# Nanobody mutants against a polyhydroxyalkanoic acid system family protein

Target, a polyhydroxyalkanoic acid system family protein from Hyphomicrobiales: MAQPIVVTVSHSLGAAEAQRRIARGLEKGKTELSAVFSAFEADWKANHADLRLVALHQQVTAGLDVFDDVVRVEVSLPWYLSALQDKIAGVLKRQSEKALQIGQG

Starting nanobody, numbered sequentially along the chain: QVQLVESGGGLVQAGDSLRLSCAASGRHKRGYNGGWFRQAPGKERERVASILSSLLFTDYADSVKGRFTISRDNAKRTLYLQMNTLKPEDTAVYYCAAHDSSEEDYWGQGTQVTVSS

Co-folded model of the target and the binder:
């Protein structure tokens, strides 16, 4: 089983505001995610979201946690999808930064 | 129930080529994702190459890019690893792996590849 990919984005918004922005960004980011994935679902439980995606007819899962000062995304790829690792990590980092409205001008 | 059987390993000289085969038998769907892993003594098993059931996507570990090629013959239900320009650091037991619609991973017994300088 491959090790998970971890993406972190620091912020100073506090968990409640960061979560609000991340949730809105997930809805807006579906178009960019659709360039890589054929489906996208998010299930929130408190400050955690379970993300389920389908890439090339294969299920991909991720977890997203929103804390007072950081958003952490952990992606589990099956070994046969390793070619998507860098692309997925980059998209998730860019979307998180965009949603939080930090480091972008 | 799926069984994977590797063949083609052996002792070769640095710079030589070798082709590994992995025949799949038993009940599984035609469309399986395949891969090759290797494990050298004292090291963790590492992914060497993978290929999706569609044959549109392949991926390789950096240490073998340009030297190794994974391929599949769907009619023969066989996965291949062509290994060119072999180096002593390629010495390892090579395992084939498969993932089918049953959502389970299957592994072969391994075949030894030894590359002498």
């Amino acid at each position: 089983m491959a090790q998970p990919i971890v993406v972190t984005v620091s912020h100073s918004l506090g968990a409640a505001e960061a979560q609000r922005r991340i949730a809105r960004g997930l809805e807006k980011g579906k178009t960019e995610l659709s360039a890589v994935f054929s489906a996208f679902e998010a299930d929130w439980k408190a400050n955690h979201a379970d993300l389920r995606l389908v890439a090339l007819h294969q299920q991909v899962t991720a977890g997203l946690d929103v804390f007072d000062d950081v958003v952490r995304v952990e992606v589990s790829l099956p070994w046969y999808l390793s070619a998507l690792q860098d692309k997925i990590a980059g998209v998730l980092k860019r979307q998180s930064e965009k949603a939080l409205q930090i480091g972008q001008g | 129930q799926v069984q994977l059987v590797e063949s083609g390993g052996g002792l070769v000289q640095a710079g030589d080529s070798l082709r590994l085969s992995c025949a799949a038998s038993g009940r599984h769907k035609r469309g399986y994702n395949g891969g090759w892993f290797r494990q050298a003594p004292g090291k963790e098993r590492e992914r060497v190459a993978s290929i999706l059931s569609s044959l549109l996507f392949t991926d390789y570990a950096d240490s073998v890019k340009g030297r190794f090629t994974i391929s599949r013959d769907n009619a023969k239900r066989t996965l291949y690893l062509q290994m060119n320009t072999l180096k002593p650091e390629d010495t390892a037991v090579y395992y084939c792996a498969a993932h089918d619609s049953s959502e389970e991973d299957y592994w072969g017994q391994g075949t030894q590849v030894t590359v002498s300088s």

All structures and outcomes here came from prediction rather than measurement, and real binding may differ.

## The binder's loops around target W79 and Y80

The first mutant combined G34->L, H99->R and E103->G. Binder H99 had packed against and hydrogen-bonded to target Y80, G34 had grazed target W79, and E103 had made no lasting contact. These substitutions yielded a looser predicted binder, and the parent sequence was kept. The mutant could not be placed reliably on the target; leucine may have crowded W79, though no substitution was isolated.

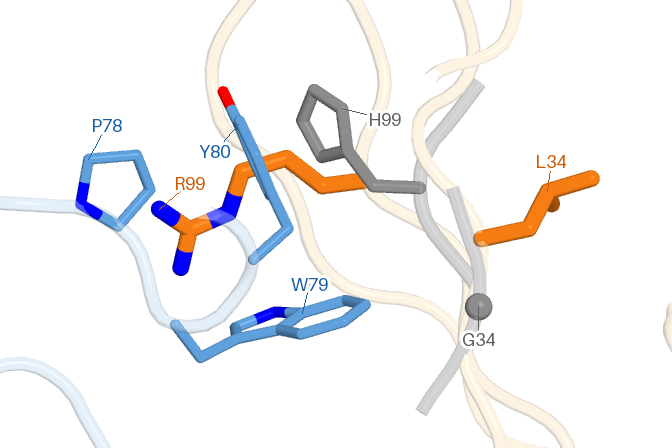
H99->R and G34->L near target P78, W79 and Y80, with old side chains gray, new ones orange and target residues blue. Only one of the repeated predictions is pictured each time, with dashes for its possible hydrogen bonds; the text follows the consensus of the predictions, so the two can differ.

Next came L52->I, T58->V, A98->T and D105->G. Binder L52 had rested on target L56, Y80 and L81, while D105 had packed and hydrogen-bonded with target W79. T58 and A98 had brushed target A83 and W79, respectively. The prediction flagged a possible affinity loss, so the parent stayed. No dependable binding arrangement emerged, leaving the cause open.

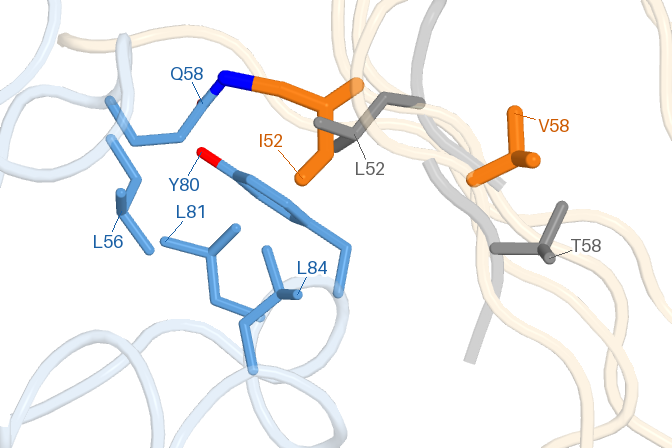
L52->I and T58->V with target L56, Y80, L81 and L84.

G34->A, S50->T and F57->I altered binder residues that had, respectively, skimmed target W79, packed on it, and lain against target L56. Predicted binding was tentatively unchanged, and the parent was retained. A34 still skimmed W79, T50 added a hydrogen bond to target S82, and I57 met target A83. Binder R47 lost its own bond to S82, so gains and losses may have cancelled.

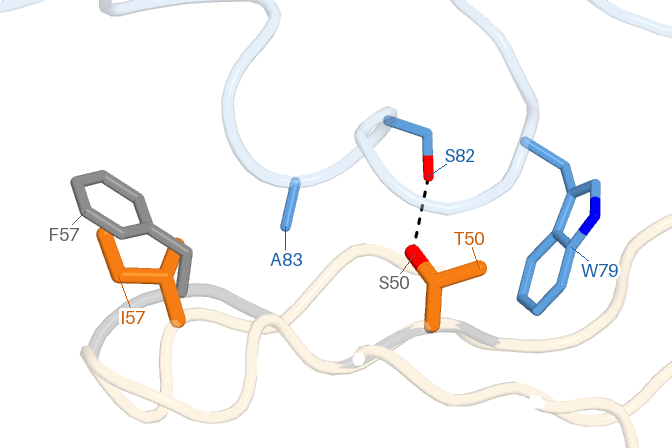
F57->I and S50->T near target W79, S82 and A83, with the old binder laid onto the new pose.

Another mutant carried N33->S, F57->L, S101->E and E103->G. Binder N33 had hydrogen-bonded to target Q58 and packed on target Y80, and F57 had touched target L56; the other two had lacked steady partners. The modelled interface was plausibly more stable, and this became the parent sequence.

S33 packed on target W79 and Y80 and bonded to the Y80 backbone, L57 reached target A83 and K87, and E101 and G103 grazed Q58. Binder S50 took over the bond to target S82 from R47, while H99 lost its bond to Y80. Smaller side chains at 33 and 57 may have let the binder settle closer, though neither was tested alone.

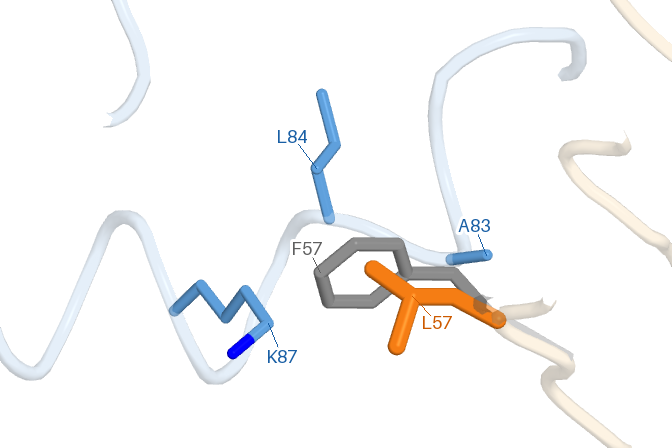
F57->L beside target A83, L84 and K87, with the old binder laid onto the new pose.

## CDR2, CDR3 and the target's W79–L84 stretch

S33->G, L52->Y and D59->V came together. Binder S33 had held target W79 and Y80, L52 had packed on target L56 and L84, and D59 had lain against target S82 and A83. The variant was predicted to bind far worse, probably, and was dropped. Its position on the target was uncertain. Losing the serine hydroxyl, enlarging residue 52 or removing the carboxylate could each have contributed.

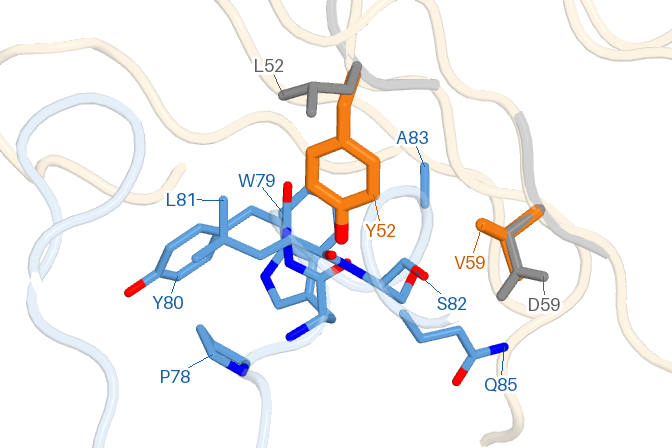
L52->Y and D59->V laid onto the earlier pose, near target W79, Y80, L81, S82 and A83.

In the parent, binder A97, H99 and D105 all packed on target W79, with H99 also touching target Y80 and D105 supplying a hydrogen bond; T58 brushed target A83. Introducing T58->V, A97->M, H99->L and D105->I strongly disfavored predicted binding, and the parent stood. No credible complex formed in the model. Tryptophan welcomes hydrophobic neighbors, but these may have been the wrong shapes for the space around it.

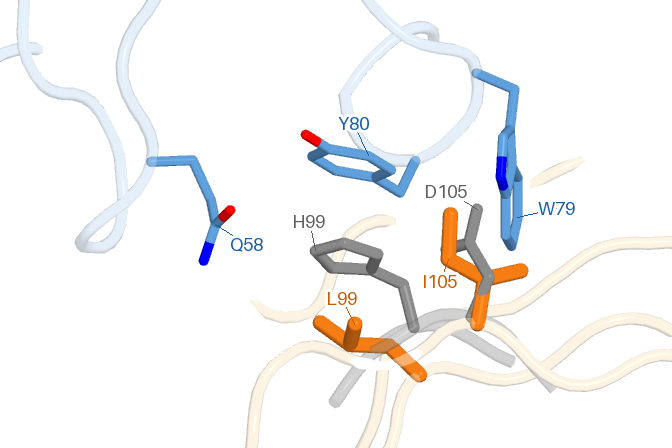
H99->L and D105->I laid onto the earlier pose, with target Q58, W79 and Y80.

T58->L, D59->L, A98->Q and G103->V followed. Binder D59 had packed on target S82 and A83, whereas T58, A98 and G103 had only grazed target A83, W79 and Q58, respectively. The set yielded a much looser predicted binder and was discarded. The docking was unresolved. Leucine at 59 could not have offered a side-chain hydrogen bond to the nearby serine, one possible cause among several.

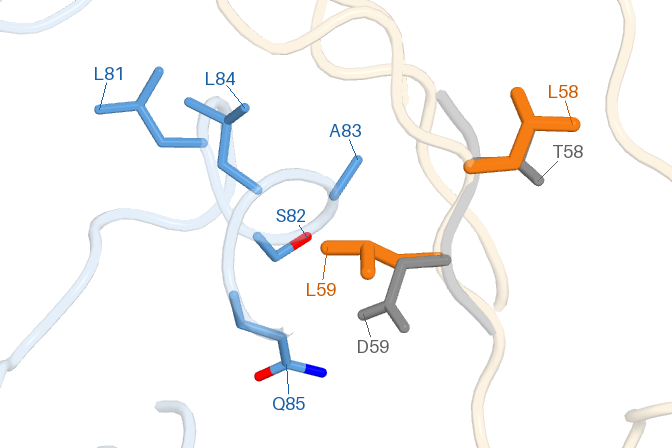
D59->L and T58->L laid onto the earlier pose, beside target S82, A83, L84 and Q85.

L52->F and D59->P replaced the binder's contacts with target L56 and L84 and with target S82 and A83, respectively. The prediction flagged a possible large affinity loss, leaving the parent in place. No trustworthy pose was found. As with tyrosine, an aromatic ring at 52 may have fitted poorly, but proline could also have distorted the strand at 59.

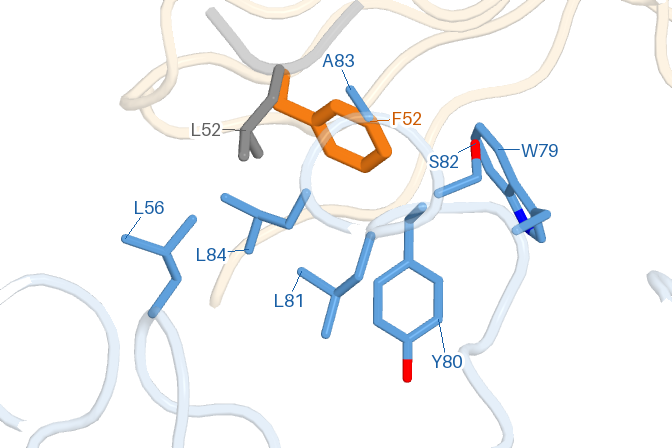
L52->F laid onto the earlier pose, among target L56, Y80, L81 and L84.

G35->P and D105->E both concerned target W79, which binder G35 had lightly touched and D105 had packed against and hydrogen-bonded. Computed binding was sharply reduced, tentatively, and neither was kept. The model could not settle on an interface. Proline may have strained the backbone beside W79, or the longer acid may have fitted badly despite its unchanged charge.

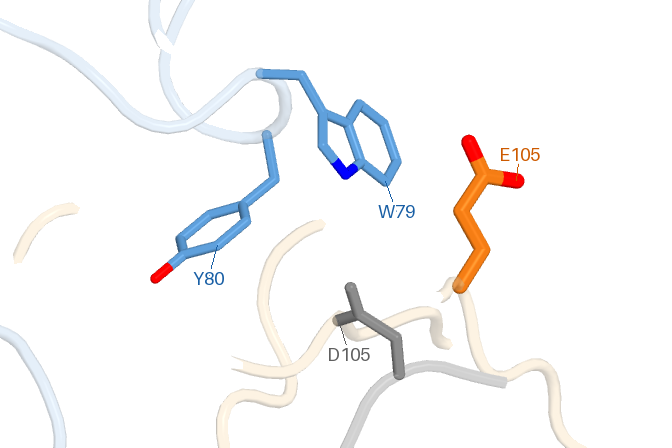
D105->E beside target W79 and Y80.

The next mutant held S50->F, D59->T and H99->T. Binder S50 had hydrogen-bonded to target S82, D59 had packed on target S82 and A83, and H99 on target W79 and Y80. The modelled interface was plausibly much less stable, so the parent continued. New contacts could not be assigned. Threonine had been tolerated at 50, suggesting that phenylalanine's bulk and missing hydroxyl were part of the problem.

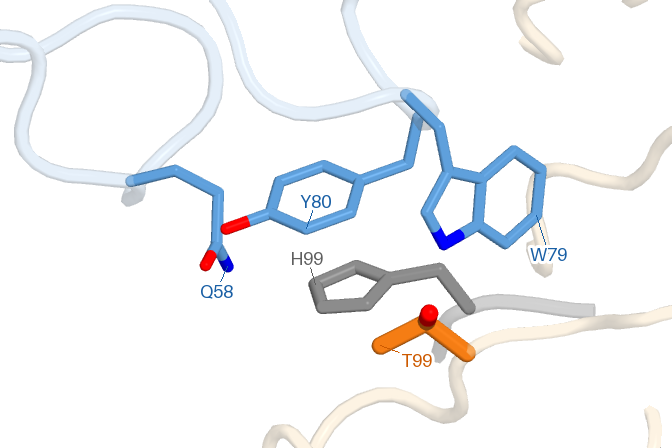
H99->T laid onto the earlier pose, with target Q58, W79 and Y80.

S50->R was then combined with L55->Y, A98->F and E101->I. Besides binder S50's bond to target S82, the old residues had made only glancing contacts: L55 with target L84, A98 with W79 and E101 with Q58. This variant was predicted to bind far worse, probably, and was set aside. It had no convincing placement. Large residues at 50 or 98 may have lacked room, but individual effects remained unknown.

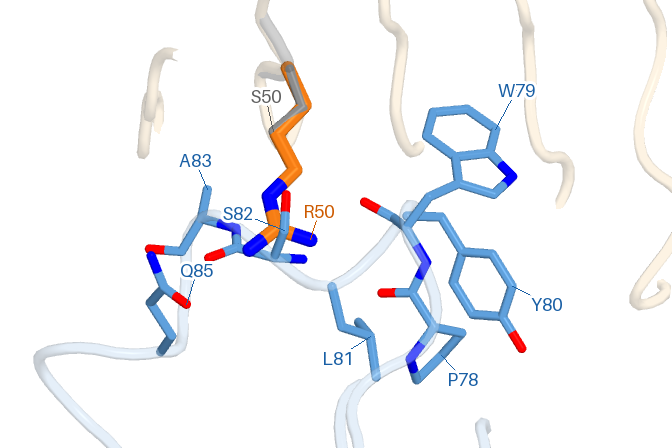
S50->R laid onto the earlier pose, near target W79, Y80, L81 and S82.

## Target L56–Q58 and the neighboring leucines

Y32->V and L52->M were paired. Binder Y32 had skimmed target L56, H57 and Q58, and L52 had packed on target L56 and L84. The pair had a neutral influence on predicted binding and was not carried forward. V32 made no steady contact, while M52 traded L56 for target A83 and kept L84. A flexible aliphatic chain apparently sufficed at 52, and the tyrosine seemed dispensable.

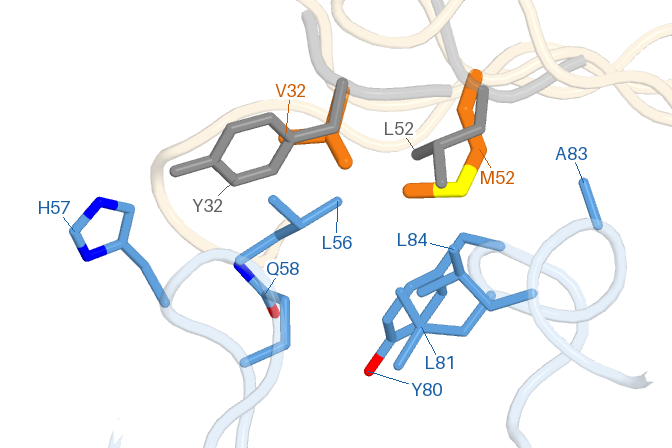
L52->M and Y32->V with target L56, H57, Q58, A83 and L84.

G35->S, D100->E and G103->A were each modest additions of bulk. Binder G35 had brushed target W79, G103 had brushed target Q58, and D100 had had no steady partner. They yielded a much looser predicted binder, and the parent remained. The mutant's orientation was undetermined. Such faint contacts did not explain the loss; one of the glycines may have been needed for its size or backbone freedom.

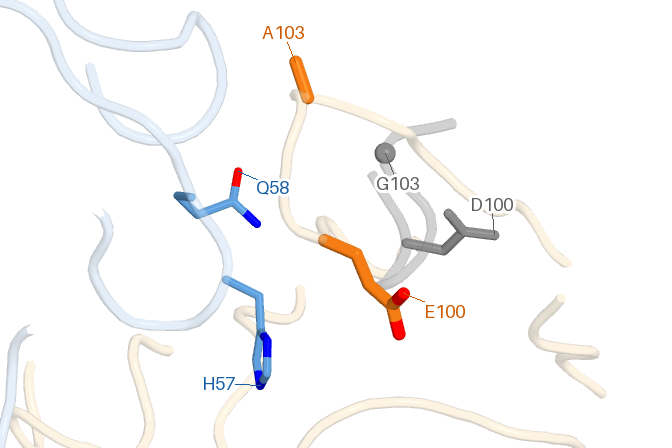
G103->A and D100->E near target H57 and Q58.

Y32->M, L52->I, H99->R and D105->T formed the next mutant. Binder Y32 had skimmed target L56 through Q58, and L52 had packed on target L56 and L84. H99 had lain on target W79 and Y80, and D105 had packed and hydrogen-bonded with W79. The prediction flagged a possible affinity gain, and all four entered the parent sequence.

M32 packed on target Q58 and Y80, and I52 touched target L56, L81, A83 and L84. R99 kept the aromatic packing and hydrogen-bonded to Q58 and Y80, as arginine's long stem and polar tip allow. Binder D59 gained a bond to target S82, while T105 only grazed W79. These gains plausibly outweighed the lost aspartate bond. Both L52->I and H99->R had appeared in losing mutants, so their value apparently depended on the accompanying residues.

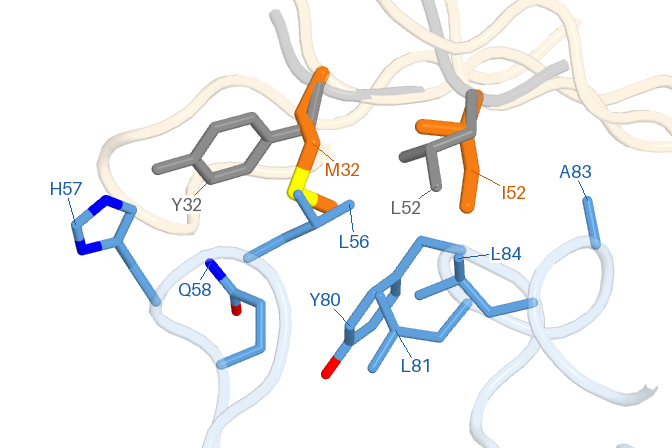
L52->I and Y32->M with target L56, Q58, Y80, L81, A83 and L84.

G35->R, I52->R, D59->L and G103->N were tried on this parent. Binder I52 had occupied the hydrophobic patch around target L56, L81 and L84, and D59 had hydrogen-bonded to target S82 and Q85. The glycines had grazed target W79 and Q58, respectively. Predicted binding was greatly reduced, tentatively, and the mutant was abandoned. No reliable complex was obtained. Placing a charge among leucines while stripping a polar anchor offered a likely explanation.

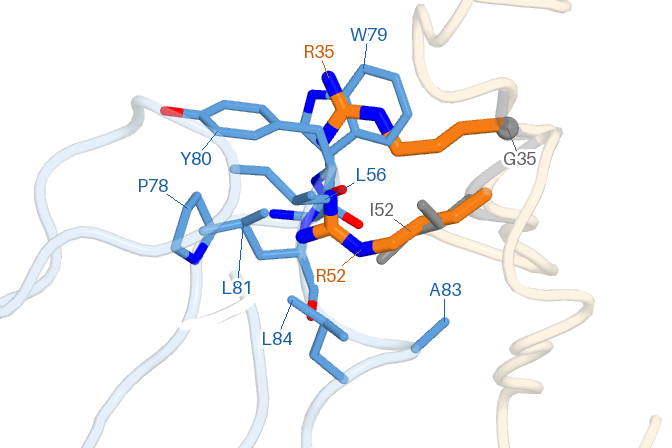
I52->R and G35->R laid onto the earlier pose, near target L56, W79, L81 and L84.

## The CDR1 and CDR2 edges, and the contacts with target Q58 and S82

M32->I, S54->V and L55->Y came next. Binder M32 had packed on target Q58 and Y80, S54 had lacked a steady contact, and L55 had brushed target L84. The modelled interface was plausibly more stable, making this the parent sequence. I32 retained Q58, V54 grazed target L56, Y55 packed on L84, and the backbone of binder E101 bonded to Q58. Fuller cover of the target's leucines may have helped, although L55->Y had earlier belonged to a losing set.

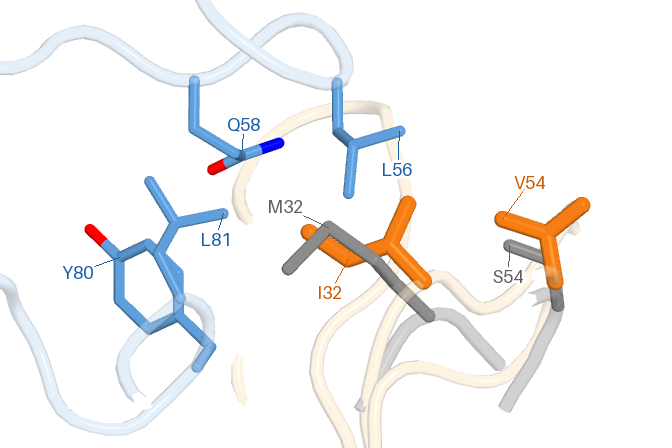
M32->I and S54->V near target L56, Q58, Y80 and L81.

G31->L and S53->L changed binder residues that had made no persistent contact with the target. The variant was predicted to bind better, probably, and became the parent sequence. Neither leucine touched the target steadily, so contacts did not explain the gain; an effect on loop shape was conceivable.

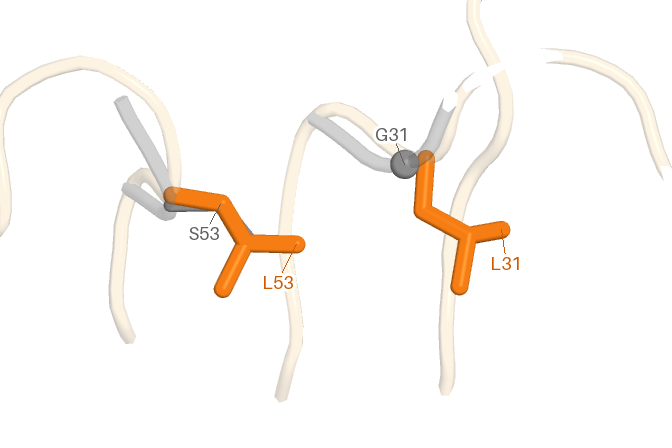
G31->L and S53->L, with no target residue close enough to be drawn.

D59->T and R99->F replaced charged binder residues. D59 had hydrogen-bonded to target S82 and Q85 and packed on S82 and A83. R99 had bonded to target Q58 and Y80 and packed on both and on W79. The pair disfavored predicted binding, and the parent was kept. T59 and F99 preserved the packing but lost the hydrogen bonds, and the backbone bond from binder D100 to Q58 also disappeared. Packing alone apparently could not replace this polar network.

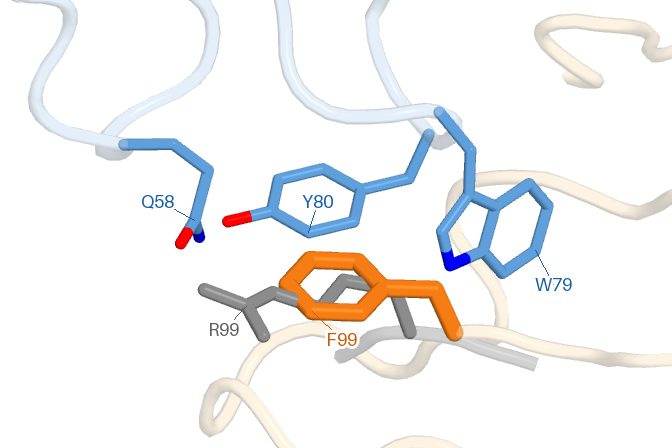
R99->F with target Q58, W79 and Y80.

## The whole interface

The best design was the parent that had last acquired G31->L and S53->L. It was predicted to bind far better than the starting nanobody, with a confidently modelled interface.

Final sequence: QVQLVESGGGLVQAGDSLRLSCAASGRHKRLISGGWFRQAPGKERERVASIILVYLLTDYADSVKGRFTISRDNAKRTLYLQMNTLKPEDTAVYYCAARDESGETYWGQGTQVTVSS

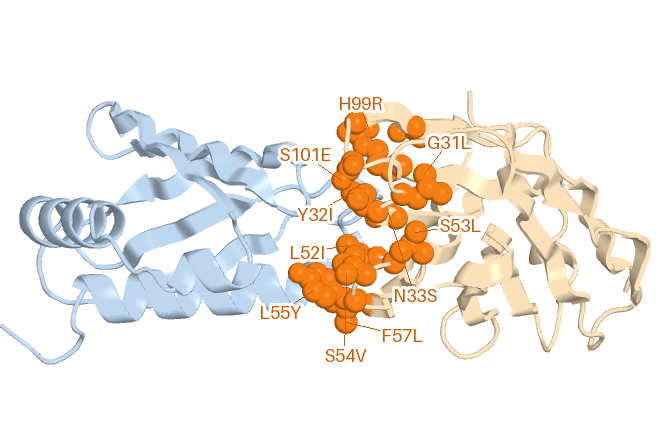
The final complex, with the target pale blue, the binder pale orange and side chains differing from the start as orange spheres.

The predictions favored close packing around target W79 and Y80, supplied by binder F37, A97 and R99, with a small hydroxyl-bearing S33 bonding to the Y80 backbone. At target L56, L81, A83 and L84 they favored a medium aliphatic residue at binder 52, best represented by isoleucine, flanked by Y55 and L57.

The polar positions appeared to need hydrogen-bonding partners. Binder S50 and D59 engaged target S82, with D59 also reaching Q85. Binder R99 bridged target Q58 and Y80, supported at Q58 by I32 and the backbones of D100 and E101.

The predictions argued against aromatic or charged residues at binder 52, bulk at 50 and 98, and replacing G35, D59 or G103. Because every mutant combined substitutions, these were preferences inferred from groups. Overall, the modelled target favored snug hydrophobic contacts with the hydrogen bonds around them preserved.